# A nanobody against a sporulation related domain from Psychroflexus

How do you grip a surface that is part oil and part water? Our site mixes aromatic rings and small aliphatic side chains with amides and acids, spread over helices, loops and a strand. A binder has to cover the nonpolar groups without leaving the polar ones stranded.

The target is a sporulation related domain-containing protein from Psychroflexus, possibly just one domain of it, and the binder is a 125-residue nanobody. Every structure and every statement about binding here comes from computation rather than experiment.

Here is the target: MKFKLLTIVLIGFNFCFSQHKIEGEKLKLTEDLLNLKAELVKSYQLKSTYRIQLFSGSLDAAQVTENNYMDSELDYKGFIHYEAPNYKFWVGNFKTRLEADRAYLEIREFFPNALVFRPGR

And here is the starting nanobody: QVQLQESGGGLVQAGGSLRLSCAASGHTRSLKGMGWFRQAPGKEREFVGAISLKDGSTSYADSVKDRFTISRDNAKNTVYLEMNNLKPEDTAVYYCAAGPLNNNVKLLEELIQYWGQGTQVTVSS

Folding the sequences together gives this model.
Amino acid sequence: MKFKLLTIVLIGFNFCFSQHKIEGEKLKLTEDLLNLKAELVKSYQLKSTYRIQLFSGSLDAAQVTENNYMDSELDYKGFIHYEAPNYKFWVGNFKTRLEADRAYLEIREFFPNALVFRPGR
Amino acid sequence: QVQLQESGGGLVQAGGSLRLSCAASGHTRSLKGMGWFRQAPGKEREFVGAISLKDGSTSYADSVKDRFTISRDNAKNTVYLEMNNLKPEDTAVYYCAAGPLNNNVKLLEELIQYWGQGTQVTVSS
């Protein structure tokens, strides 16, 4: 009984110091991960693209959206993309958010529910 | 932004007539189609009819065909629903709607860009 209680207290004391050390290392690791995430996000943004979604839902409605888009004389390439359970109509392939936002201002005059996003995951 | 404002709803006896109006204001140049949906108490909203703002072609739900007529003002910012030979089953809130049309001149609820506030039509027996 006393030996088990002493072991529990020693384990608890070491756990407390280990948790303090782990919290310090966790804080540094968290800072390192945030810096790495920031660097990865910068690199991904230089290599990845923004698109504009005009619709998400049924195939029939996505096809109507596509036909209306083709009639709009907008110059951005569009296509239907399936992500279960929805069919989506996407336009454009923009390297920067600024380019996407400029296109969005043009597109929203005809498609007020348009949404700028980054495909992923 | 486009705003749709309905008017003309009310109480009418069976066999009677009503004319609903829907005035569009704002950036209306981008509109492709306008029309009407209705929702009876306890039922899902259903398509009533639509008109193409490009060529004036129309379509109607089977339940209102030959009794209802959709027309457009020459100024092209107002759409009308002329309802004749009204029946108690026509009792509903009528919504003006605007959005793209399919090849059958039908508005799809998923694609409605703008809705009116709704106007009550009550047909008494």

Numbering runs sequentially along each chain, with no antibody scheme. We compare each variant with the parent sequence, meaning the best design so far. Mutations are always in the binder.

## CDR3, from the proline loop to the helix

We begin with Q113F in CDR3. The glutamine hydrogen-bonds to the backbone of target F110 and rests against target P112. The consequence of Q113F is that predicted binding improves.

The phenylalanine gives up the hydrogen bond, keeps target P112 and reaches target F111, while binder P100 slips off target V64. A ring beside a proline and another ring can bury a good deal of nonpolar surface, which probably outweighs the lost bond. This becomes the parent sequence.

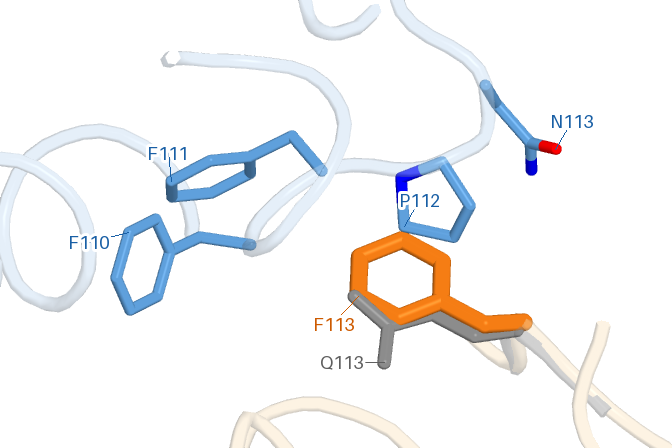
Binder Q113F beside target F110, F111, P112 and N113, with the old side chain gray, the new one orange and the target's residues blue. Throughout, dashed lines are the polar contacts of just the one model drawn; the text goes by what most predictions agree on, which may be fewer bonds.

Now take P100G with L108I, both in CDR3. The proline lies against target N68, and the leucine against target A61. For this variant, the predicted strength of binding shrinks.

The glycine only grazes N68, and the isoleucine meets V64 instead of A61. Binder K32 picks up N68, but binder F113 loses target F111. Trading proline for glycine may loosen the loop, though either mutation could be responsible. We keep the parent.

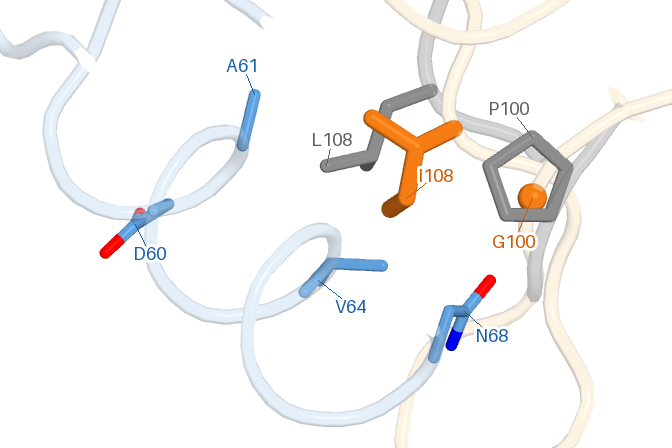
Binder L108I and P100G with target D60, A61, V64 and N68.

Next come L108D, E110S and F113Y. Binder L108 touches target A61, and binder F113 touches target F111 and P112. Binder E110 lies against target F55 and A61 and hydrogen-bonds to target S58, backbone included. Carrying these mutations, the binder is expected to attach much less firmly.

The aspartate and serine hardly reach the target, the bonds to S58 vanish, and the tyrosine keeps only P112. Shorter side chains plausibly leave the patch around A61 uncovered, but we cannot apportion the blame.

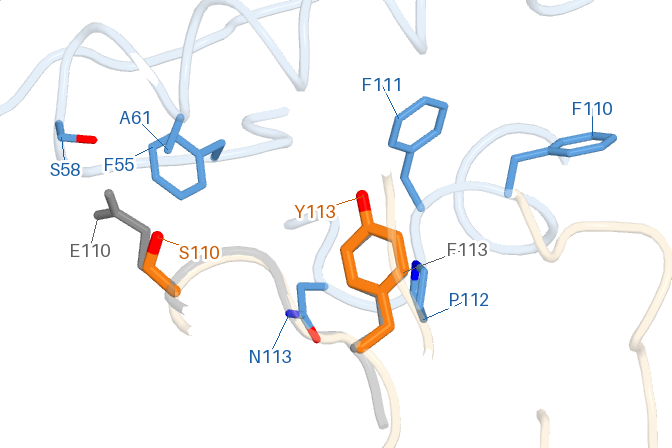
Binder F113Y and E110S with target F55, S58, A61 and F110 through N113.

Consider N102I with F113E. Binder N102 just brushes target V64, while the phenylalanine sits on target F111 and P112. Looking at this pair, the computed verdict on binding is strongly unfavorable.

The model cannot place the binder reliably, so we have no new contacts to read. A carboxylate is a poor chemical match for a ring and a proline, which makes F113E a suspect, although N102I may contribute.

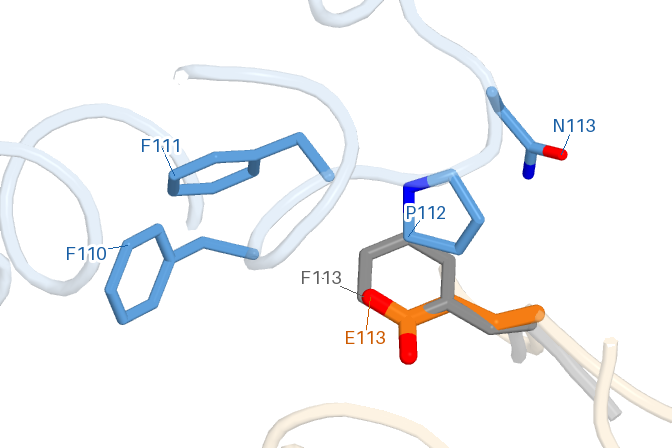
Binder F113E near target F110, F111, P112 and N113.

## CDR3 and CDR1 around the helical face

The next variant combines N103Y, E110D and L111I. Binder N103 is at the fringe of target N67, binder E110 holds target S58 and lies on F55 and A61, and binder L111 covers target F55, A61 and V64. With these mutations, the complex is predicted to form far less readily.

Yet several contacts appear: the tyrosine hydrogen-bonds to target N67, binder K32 bonds to N68, and binder P100 regains V64. The isoleucine keeps the leucine's partners. The visible loss is at the aspartate, which retains only F55. One methylene shorter than glutamate, it may be poorly placed for S58.

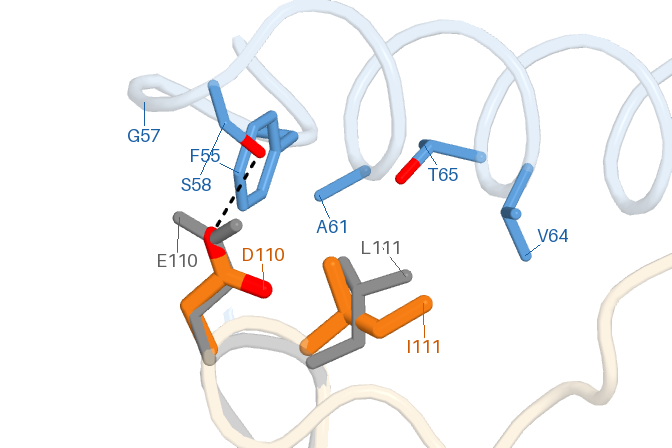
Binder L111I and E110D with target F55, G57, S58, A61, V64 and T65.

We bring in CDR1 with S30G and K32S, alongside L111K in CDR3. Binder S30 hydrogen-bonds to the backbone of target E109 and touches target F110. Binder K32 skims target N68 and D71, and the leucine covers F55, A61 and V64. The consequence is that predicted binding worsens sharply.

No trustworthy arrangement of the complex emerges. Removing the serine's hydroxyl and bringing a charge to a nonpolar patch could each be costly.

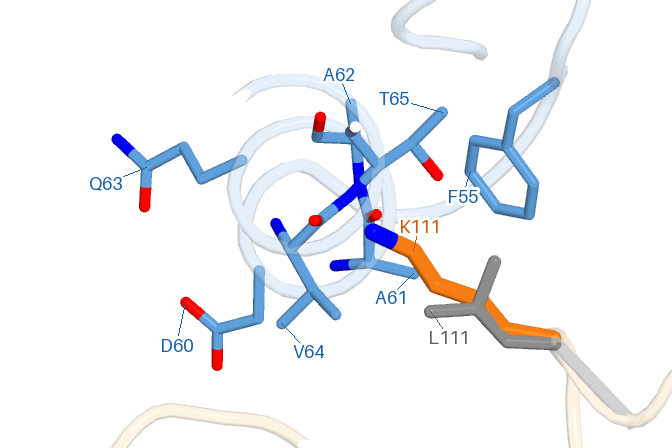
Binder L111K, laid onto the earlier design's pose, with target F55 and D60 through T65.

Now N102G, L111G and I112P, all in CDR3. The asparagine has only a glancing contact with target V64, as the isoleucine does with target N113, while the leucine covers F55, A61 and V64. For this variant, the predicted strength of binding falls steeply.

Again the binder's position is unresolved. Glycines add backbone freedom, and proline restricts the backbone and removes its amide hydrogen, so together they may upset the shape of CDR3.

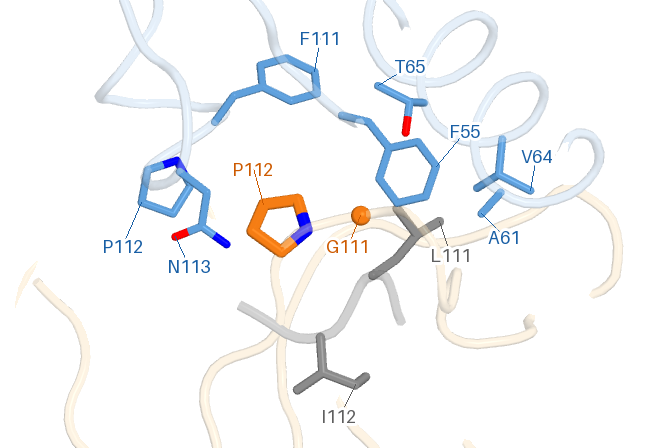
Binder L111G and I112P, laid onto the earlier design's pose, with target F55, A61, V64, T65, F111, P112 and N113.

## Between the helix and the paired phenylalanines

Take K32F in CDR1 with L101V in CDR3. The lysine makes only slight contact with target N68 and D71, and the leucine's backbone hydrogen-bonds to N68. Carrying this pair, the binder is expected to attach more firmly.

The new ring settles against target N68, F110 and F111, and the valine preserves the backbone bond. Binder R29 now leans on target E109 and F110, and binder S30 bonds to E109 backbone to backbone. The ring joining an aromatic cluster is the likelier explanation, though K32F is never tested alone. Both mutations enter the parent sequence.

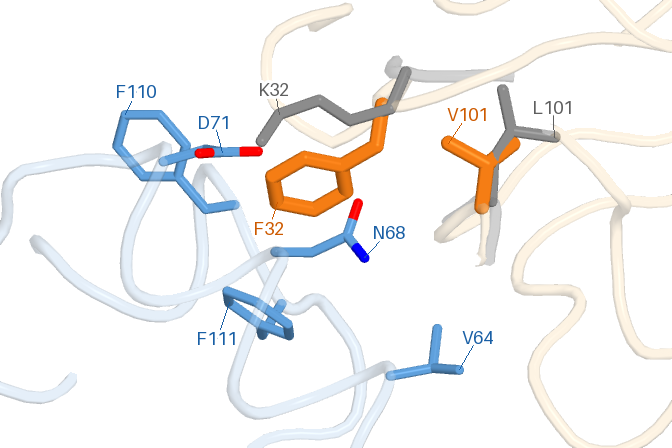
Binder K32F and L101V with target V64, N68, D71, F110 and F111.

Next we have F32P, P100F and L108F. Binder F32 spans target N68, F110 and F111, the proline at 100 touches N68, and the leucine touches A61. The computed verdict on binding is heavily unfavorable.

Both new rings find partners: binder F100 meets target N68 and F111, and binder F108 meets D60, A61 and V64. But the proline at 32 makes no lasting contact, binder R29 lets go of target E109 and F110, and binder S30 loses its backbone bond. Extra contact in CDR3 apparently cannot make up for a disturbed CDR1.

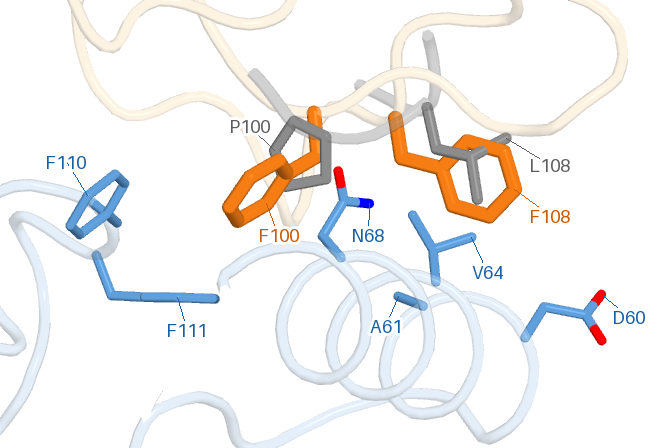
Binder L108F and P100F with target D60, A61, V64, N68, F110 and F111.

Now V101I, L111A and F113N. The valine bonds through its backbone to target N68, the leucine covers target F55, A61 and V64, and the phenylalanine lies on target F111 and P112. If the binder undergoes these mutations, its complex is predicted to form less readily.

The backbone bond survives, the alanine only skims F55, A61 and T65, and the asparagine keeps P112 alone. Binder L108 gains target D60, while binder N102 loses a contact it makes with V64 in this parent. Nonpolar contact thins at both 111 and 113, and this variant cannot tell us which matters.

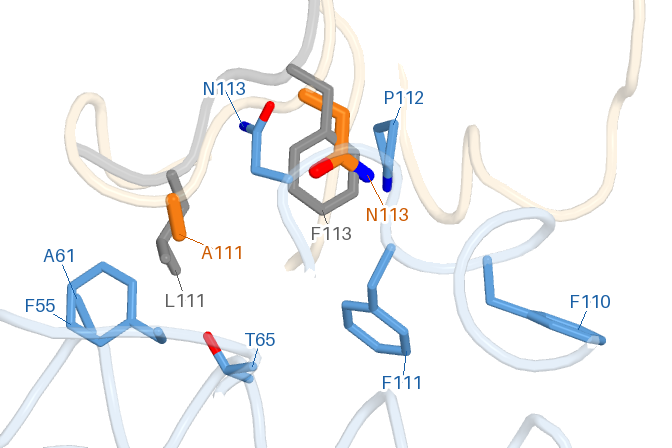
Binder L111A and F113N with target F55, A61, T65 and F110 through N113.

Then come R29D, N102S and L111A. The arginine, in CDR1, forms a salt bridge with target E109 and touches target F110. The asparagine rests on target V64, and the leucine on F55, A61 and V64. The consequence is that predicted binding improves.

The aspartate has no persistent partner, and the serine and alanine make only faint contact. Binder F32 extends to target S72 and binder L108 to D60. Binder S30 changes how it bonds to the E109 backbone and leaves target P112, and binder K54 loses its close packing with D71.

These contacts do not explain the gain. They do show that the leucine at 111 is dispensable in this setting, which turns suspicion toward F113N in the previous variant. All three mutations join the parent sequence.

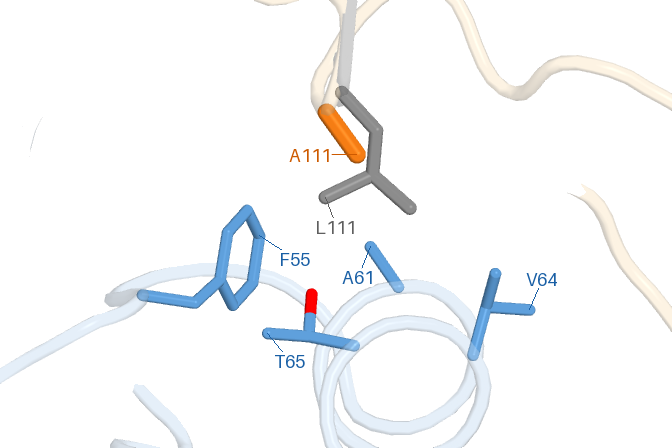
Binder L111A with target F55, A61, V64 and T65.

## The end of CDR3 and the target's proline loop

Here is Y114N, on its own. The binder's tyrosine rests against target P112. For the Y114N variant, the predicted strength of binding shrinks.

The asparagine keeps no regular contact with the target, and although binder P100 regains V64, that does not compensate. An aromatic face pairs well with a proline ring, and a small amide probably cannot stand in for it.

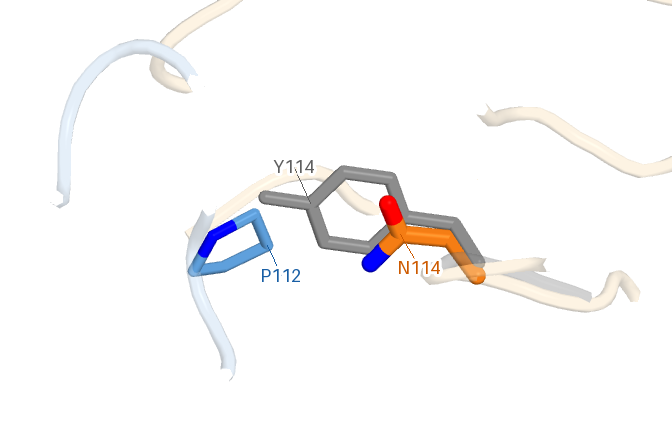
Binder Y114N beside target P112.

Consider F32K, L108Y and F113N. Binder F32 touches target N68, S72, F110 and F111. Binder L108 covers target D60, A61 and V64, and binder F113 lies on target F111 and P112. Carrying these mutations, the binder is expected to attach far less firmly.

The tyrosine keeps the leucine's partners, but the lysine retains only N68 and the asparagine only P112. Binder K54, in CDR2, loses its salt bridge to target D71, binder E110 leaves target G57, and binder P100 gains V64. Withdrawing both rings from target F111 is a plausible cause.

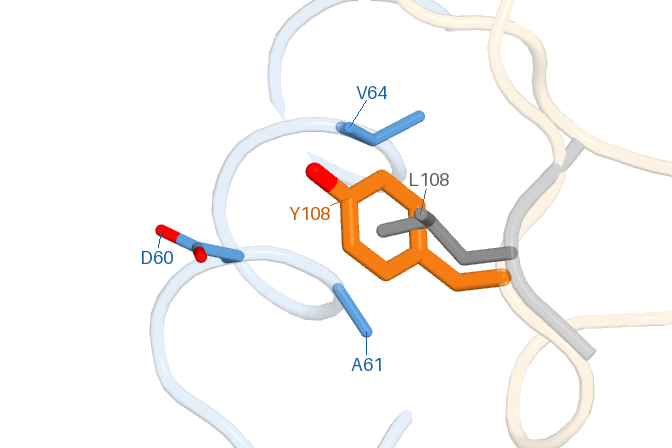
Binder L108Y with target D60, A61 and V64.

Now V101L, E110D and F113G. The valine's backbone bonds to target N68. The glutamate lies along target F55, G57, S58 and A61 and hydrogen-bonds to S58, and the phenylalanine covers target F111 and P112. The computed verdict on binding is unfavorable.

The leucine keeps the N68 bond. The aspartate holds F55 and still bonds to S58, though no longer to its backbone, and the glycine scarcely reaches target P112 and N113. Binder S30 gains contact with target E109, and the backbone of binder I112 bonds to target N113. The shorter acid and the missing ring probably outweigh these additions.

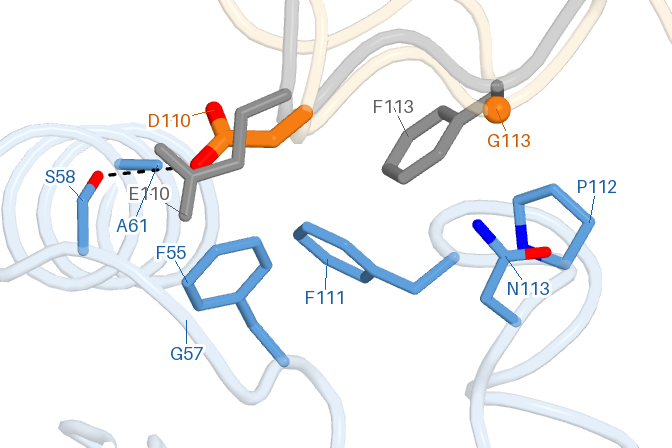
Binder E110D and F113G with target F55, G57, S58, A61, F111, P112 and N113.

We turn to I112L. The binder's isoleucine only brushes target N113. If the binder undergoes I112L, its complex is predicted to form much less readily.

The leucine has no stable target contact, and the binder shifts position, with its F32 leaving target S72 and its E110 leaving G57. The old side chain's slight contact cannot account for so large an effect. Perhaps isoleucine's branching close to the backbone helps hold CDR3 in shape.

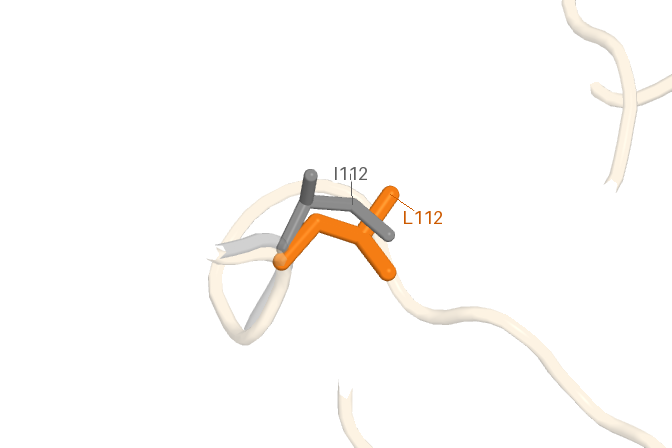
Binder I112L, with no target residue close enough to be drawn.

## The whole interface

The best design carries R29D, K32F, L101V, N102S, L111A and Q113F. It is predicted to bind far better than the starting nanobody, and its interface is modelled with confidence.

Here is its sequence: QVQLQESGGGLVQAGGSLRLSCAASGHTDSLFGMGWFRQAPGKEREFVGAISLKDGSTSYADSVKDRFTISRDNAKNTVYLEMNNLKPEDTAVYYCAAGPVSNNVKLLEEAIFYWGQGTQVTVSS

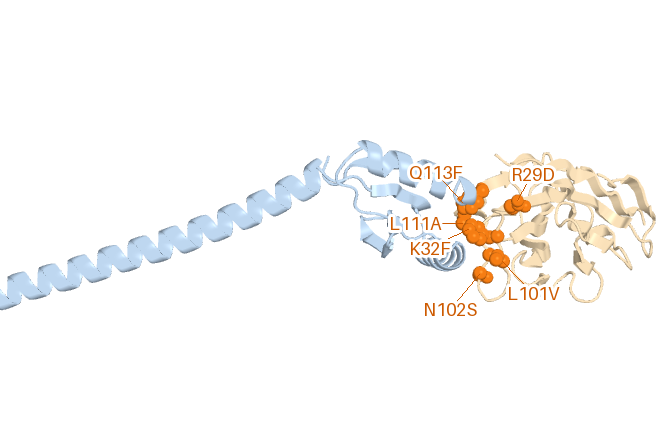
The whole final complex, with the target pale blue, the binder pale orange and the side chains that differ from the start as orange spheres.

So what does this target want? The predictions favor aromatic side chains around its F110, F111 and P112: phenylalanines at binder positions 32 and 113, and tyrosine at 114. Single mutations support 113 and 114, while the case for 32 rests on combinations.

They also favor a glutamate at binder 110, long enough to lie along target F55 and A61 while bonding to S58, with leucine at 108 and proline at 100 against the helix. Polar contacts complete the modelled interface: binder H27 and S30 to target E109, binder K54 to D71, and the backbone of binder 101 to N68, a bond that valine, leucine and isoleucine all maintain. Small side chains are acceptable at binder 102 and 111, at least as serine and alanine alongside R29D.

The predictions argue against replacing those rings with small or charged residues, shortening the acid at binder 110, or introducing glycine or proline into these loops, though much of that evidence comes from combined mutations. They also favor keeping isoleucine at binder 112, where even a swap to its isomer carries a large predicted cost.